Mutating a nanobody against a YqgF/RNase H-like domain

The target was a YqgF/RNase H-like domain-containing protein from Candidatus Peregrinibacteria. Its site centred on a helical face running from E40 to Q52, with small G47, A44, A48 and A51 along it. Beside this lay H54 and K56 in a loop, L84 and K87 in another helix, and G88 and M89 in a strand.

Target sequence: MSSPTVLGFDIGTRHTGVAIAFADSGMAVTKDTIDHTSNEELLASIGALVAQHHVKHCILGLPRLPGGEEGGQAAFVRSIGDKLAQKGMKVSYIDERYTTARNSQYDGNAAAACSILTIYLERTKNLT

The starting nanobody: EVQLVESGGGLVQAGGSLRLSCVASGIIIRDHLIAWYRQPPGNERDWVATIIDSYTYYADSVKGRFTVSRDNAKNTLYLQMNSLEPEDTATYYCWDNNNDIWGQGTLVTVSS

Backbone model:
Amino acid sequence: MSSPTVLGFDIGTRHTGVAIAFADSGMAVTKDTIDHTSNEELLASIGALVAQHHVKHCILGLPRLPGGEEGGQAAFVRSIGDKLAQKGMKVSYIDERYTTARNSQYDGNAAAACSILTIYLERTKNLT
Amino acid sequence: EVQLVESGGGLVQAGGSLRLSCVASGIIIRDHLIAWYRQPPGNERDWVATIIDSYTYYADSVKGRFTVSRDNAKNTLYLQMNSLEPEDTATYYCWDNNNDIWGQGTLVTVSS
């Protein structure tokens, strides 16, 4: 069974980093950052990427507080994920605390999204 | 049962126009991600256009010539194709993301 195309997102309030792993590639690569002025615009932009790449699964970074609890940023990310799920997209979350520790060379939203997706792909390999 | 039925394809001269319809049943089209694709003869299926809420998105090759729209009362997605070129010759499909269902397709042939 081939691996499906997957999108990864580092959701911010005005800028969202994007990464993609094309079917059977096993590698995350960066895509252009989404610059958005509203949640509706962000949701629509994500949906367009889903359609453009025939994607089955969206992976969102979840920004937990240092103690592991969810604060306002995590609640925001989850609200976006819930609305994506209402539009029929499969949504999963990756705890961003792990991405921050692994990626000391963070230089933007796209790099963060790529790290999120890379962790997801690593976990998927380990479960199989 | 979820079905998507495309119609409106045909033979048209270059520079002409066609309007395609995708009628959905078994779902409420407004609540789903539904998009237009096309498959040129002997080629892969390519994304064409998507409408989500009030936002529209297009492949670069069709921007300014094609317009996607939706009539929620008729549960129908439309694709208005203007300034058609021979390269637009393809079978056009609509796709429902939620159910991963394709319509049967409607053939558009653009002659020079």

Both chains are numbered sequentially, not by an antibody scheme. All structures and outcomes below were computed, and none was checked in the laboratory.

Initially, the nanobody's L33, I52, Y55 and Y57 lay along the first helix, its Y37, W47 and T50 met target A51, and its CDR3 reached H54, K87 and G88. Each mutant was made from the best design so far, the working design, and compared with it.

The first mutant, L33K with I52F, was predicted to destabilize the complex severely. L33 in CDR1 had rested on target G47 and V50, and I52 in CDR2 on A44 and G47. No reliable pose remained, perhaps because a charge or a bulky ring fitted this nonpolar surface poorly.

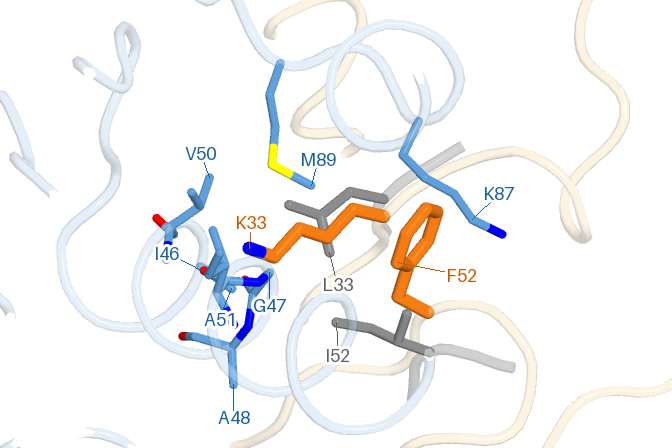
L33K and I52F, laid onto the earlier pose near target G47 and V50, with old side chains gray, new ones orange and target residues blue. The close-ups each come from a single predicted structure, whose polar contacts are dashed; the description keeps to bonds found in a majority of the models.

With I34M and N98H, the modelled interface improved. Position 34 in CDR1 made no consistent target contact before or after, while position 98 in CDR3 kept target K87 but left G88. Binder I52 shifted from G47 to K87, and Y57 lost its hydrogen bonding to S45. These contacts did not explain the gain, but both mutations entered the working design.

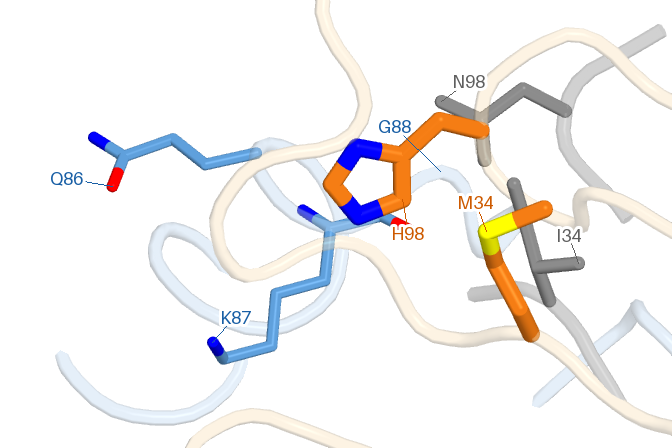
N98H and I34M, with target Q86, K87 and G88.

D53T and Y57D, both in CDR2, were expected to hurt greatly. Binder D53 had formed a salt bridge with target K87, and Y57 had covered A44 and A48. Losing the charge pair or putting a carboxylate against the alanines could explain why no dependable pose emerged.

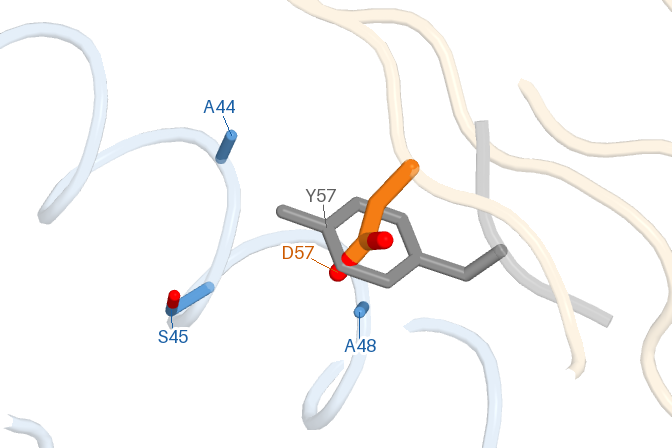
Y57D beside target A44, S45 and A48.

Combining T50Y with D100A was predicted to weaken binding sharply, leaving the pose uncertain. T50 in CDR2 had touched target A51, where tyrosine may have been too large. Alanine also could not keep the salt bridge between D100 in CDR3 and target K56.

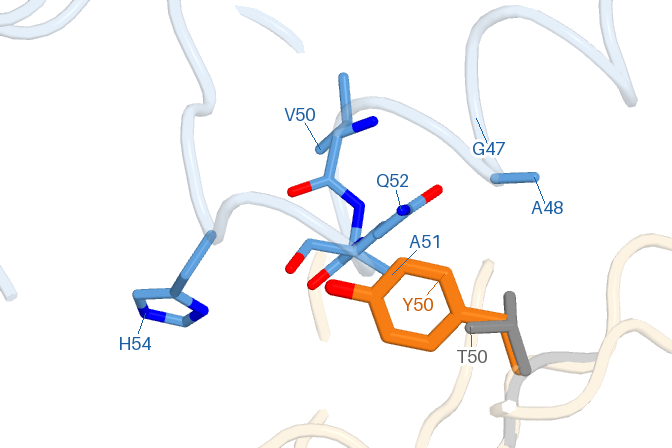
T50Y, laid onto the earlier pose near target A51 and Q52.

The L33P, N97G mutant underperformed badly in silico. Binder L33 had contacted target G47, V50 and M89, while N97 in CDR3 had hydrogen-bonded to K56 and the backbone of K87. Proline restricts a backbone and glycine loosens it, so altered loop shapes may explain the lack of a credible pose.

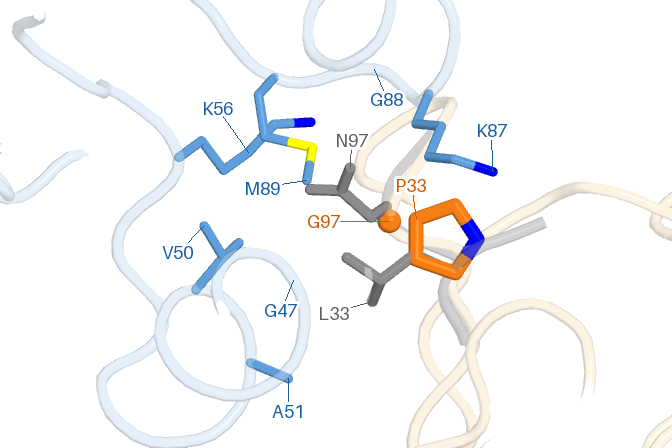
L33P and N97G, laid onto the earlier pose near target V50, K56 and K87.

Y55Q, in CDR2, made the modelled interface deteriorate markedly. The tyrosine had lain across target E40, E41 and A44, whereas glutamine reached only A44. A broad ring probably covered the glutamates' aliphatic stems better than a flexible amide could.

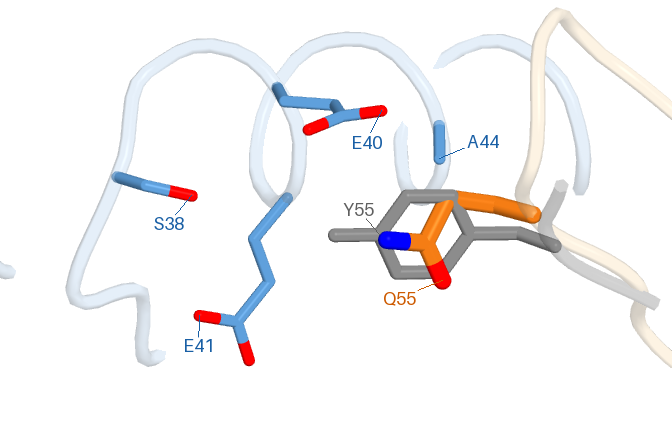
Y55Q beside target E40, E41 and A44.

I52W was predicted to destabilize the complex strongly. Binder I52 had fitted against target A44 and K87, but with tryptophan the nanobody could not be placed reliably. The indole was probably too big for this space.

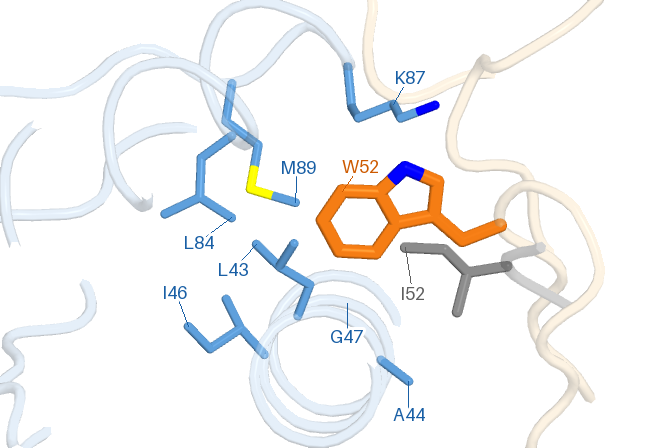
I52W near target A44, G47 and K87.

Y55M underperformed in silico. Methionine retained target E41 and A44 but lost E40. The penalty was smaller than for glutamine, consistent with a nonpolar chain replacing part of the ring's coverage.

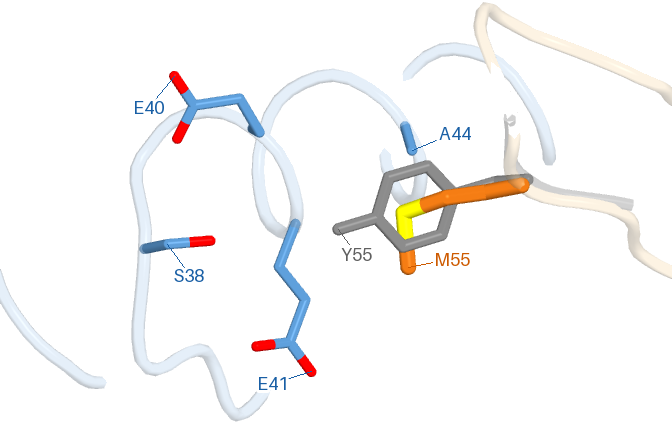
Y55M beside target E40, E41 and A44.

Y55G with Y57F was expected to hurt substantially. Glycine gave up all stable contact with target E40, E41 and A44, while phenylalanine kept A44 and A48 and added S45. Stripping position 55 was the likelier cause, although the pair did not isolate it.

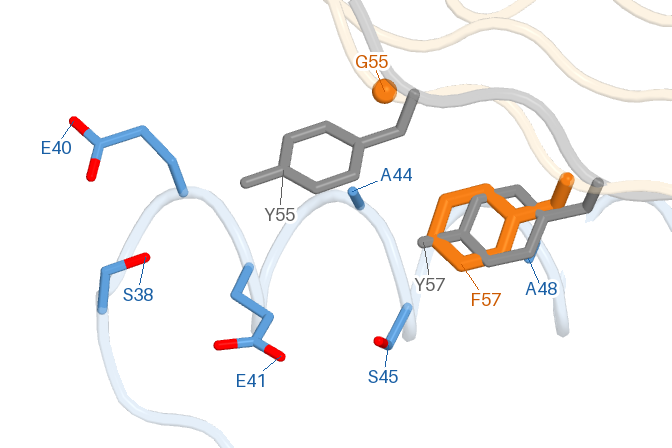
Y55G and Y57F along target E40, E41, A44 and A48.

On its own, I52F was predicted to weaken binding considerably. Phenylalanine kept target A44 and K87 and additionally touched L43 and G47. More contact was thus no guarantee of a better fit, and, as with tryptophan, the ring may have crowded the helix.

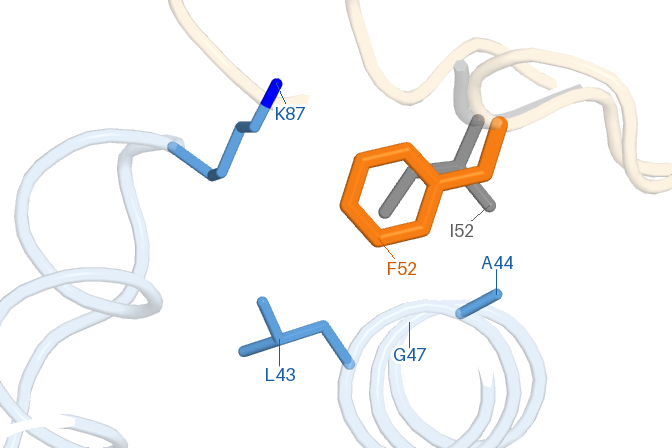
I52F among target L43, A44, G47 and K87.

The modelled interface deteriorated with Y57I and H98Y. Isoleucine held target A48 but lost A44, while the new tyrosine added G88 to the K87 contact. Binder Y37 also lost a hydrogen bond to target H54. Reduced coverage of the helix may have outweighed the extra CDR3 contact.

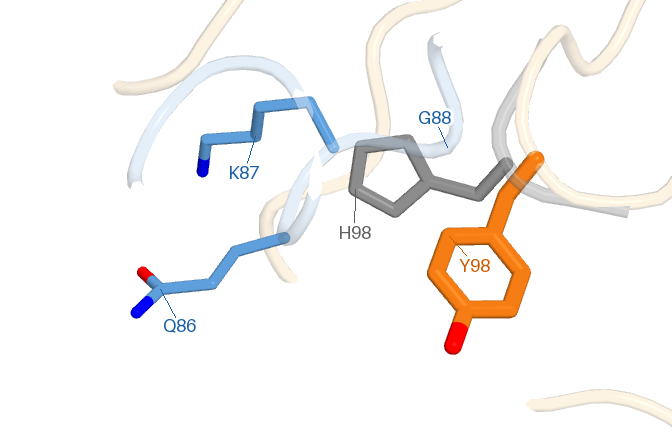
H98Y beside target Q86, K87 and G88.

Y57D paired with N97D fell far behind in silico, with no trustworthy pose. The ring over target A44 and A48 was gone again. So was the amide of binder N97, which, unlike a carboxylate, could donate a hydrogen bond to the backbone of target K87.

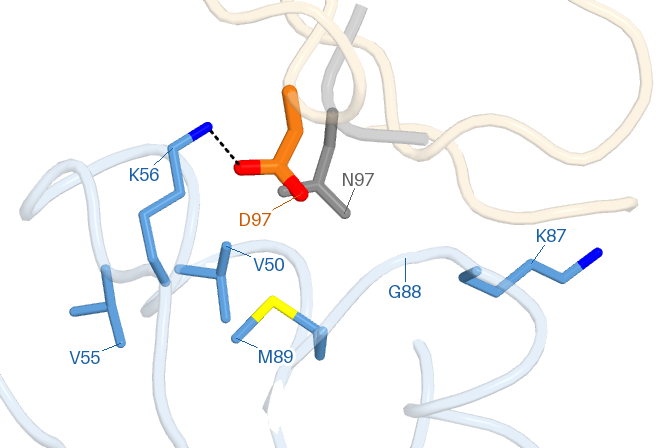
N97D near target K56, K87 and G88.

L33W with H98N was predicted to stabilize the complex. Tryptophan kept leucine's contacts with target G47, V50 and M89 and extended to L84 and K87, while the restored N98 stayed against K87. Binder W95 and N97 gained hydrogen bonds to target H54 and K56, respectively, although Y37 lost its bond to H54 and D53 its salt bridge. An indole spanning both helices plausibly helped, but was not tested alone. This mutant became the working design.

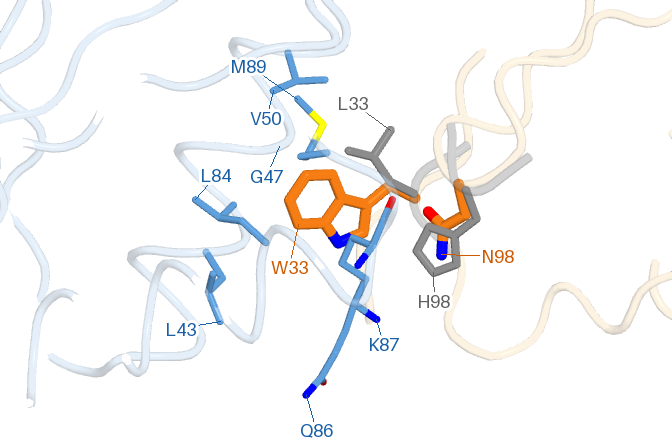
L33W and H98N near target G47, V50, L84, K87 and M89.

The CDR1 pair D31F and W33Q was expected to hurt severely. The backbone of binder D31 had hydrogen-bonded to target K87, and W33 had filled the space between the helices. No convincing pose survived, possibly because glutamine offered too little nonpolar surface.

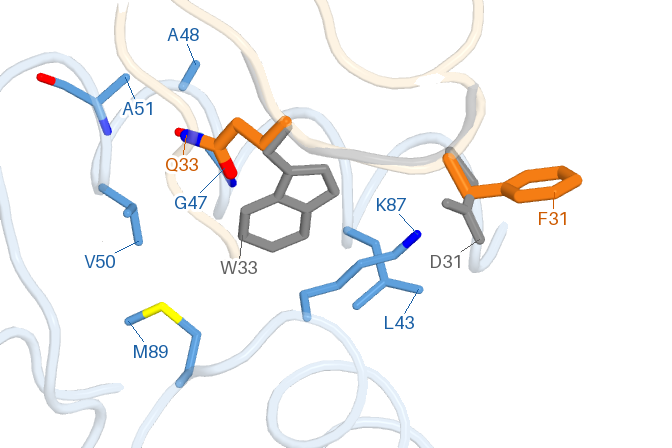
W33Q and D31F, laid onto the earlier pose near target G47, V50 and K87.

Under W33Y and Y57R, the modelled interface deteriorated greatly. Y33 lost target L84 but hydrogen-bonded to the backbone of G47 and A51. R57 kept A44 and A48 and bonded to S45 and the E41 backbone. Meanwhile, binder T50, I52 and Y55 lost target A51, G47 and E41, respectively. The new polar bonds apparently did not compensate for the rearranged packing.

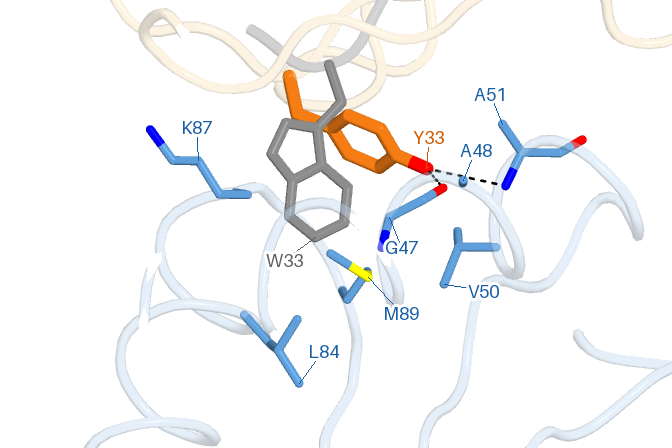
W33Y near target G47, A51, L84 and K87.

D100Q outperformed the working design in silico and replaced it. Aspartate had hydrogen-bonded to target H54 and touched K56, whereas glutamine kept only the K56 contact. Binder W33 gained target L43, Y37 packed against H54, and N98 formed a backbone-to-backbone hydrogen bond with K87, while W95 and N97 each lost a hydrogen bond. The benefit may therefore have come from a resettling of the interface.

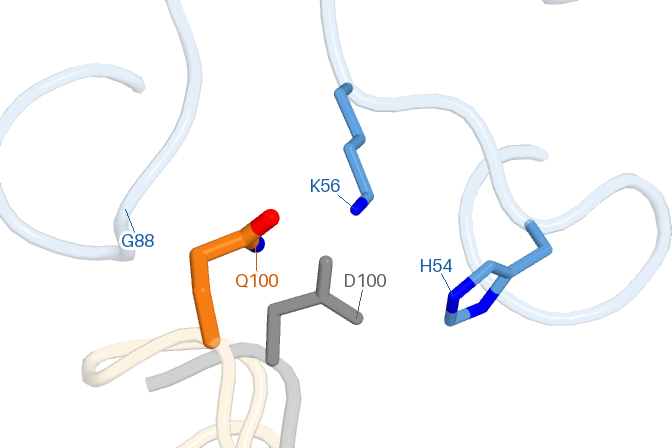
D100Q beside target H54 and K56.

Y57G was predicted to weaken binding drastically. Removing the side chain over target A44 and A48 left no well-defined pose. As a single mutation, it pointed to a need for this ring, though glycine's flexibility may also have contributed.

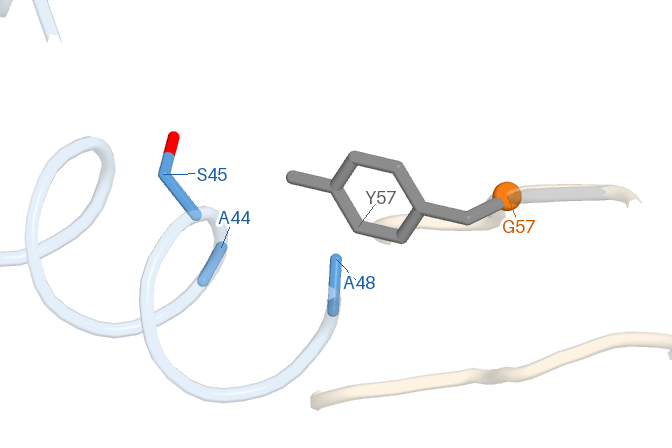
Y57G, laid onto the earlier pose near target A44, S45 and A48.

The best design overall carried L33W, I34M and D100Q, with position 98 back at asparagine. It far outperformed the starting nanobody in silico, and its interface was predicted with confidence.

Final sequence: EVQLVESGGGLVQAGGSLRLSCVASGIIIRDHWMAWYRQPPGNERDWVATIIDSYTYYADSVKGRFTVSRDNAKNTLYLQMNSLEPEDTATYYCWDNNNQIWGQGTLVTVSS

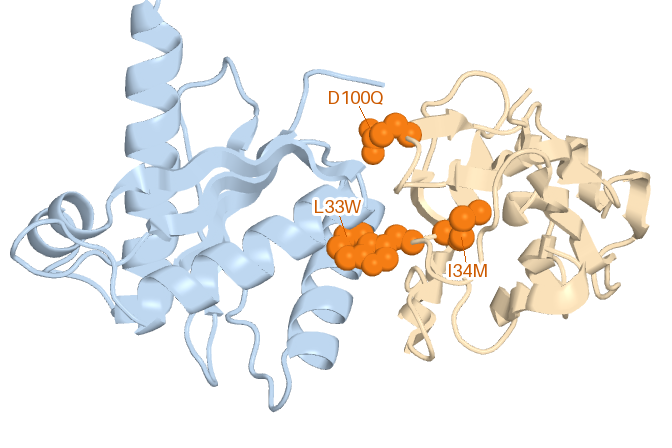
The final complex, with the target pale blue, the binder pale orange and side chains that differ from the start as orange spheres.

For this target, the predictions favored broad, closely fitted packing over the helix's small residues. That meant tryptophan at binder position 33, reaching target L43, G47, L84 and K87, and compact isoleucine at 52, against A44 and G47. Tyrosine was preferred at 55, over E41 and A44, and at 57, over A44 and A48. Binder Y37, W47, T50, W95 and W102 covered the stretch from target A51 to H54, though most were never varied. At the edge, neutral amides suited CDR3, with N97 and N98 bonding to the backbone of target K87 and Q100 resting on K56.

The models argued most directly against aromatic bulk at binder position 52 and against removing the rings at 55 and 57. Charges at 33 or 57, proline or smaller polar residues at 33, and tyrosine at 50 also looked unfavorable, but were seen only alongside other mutations.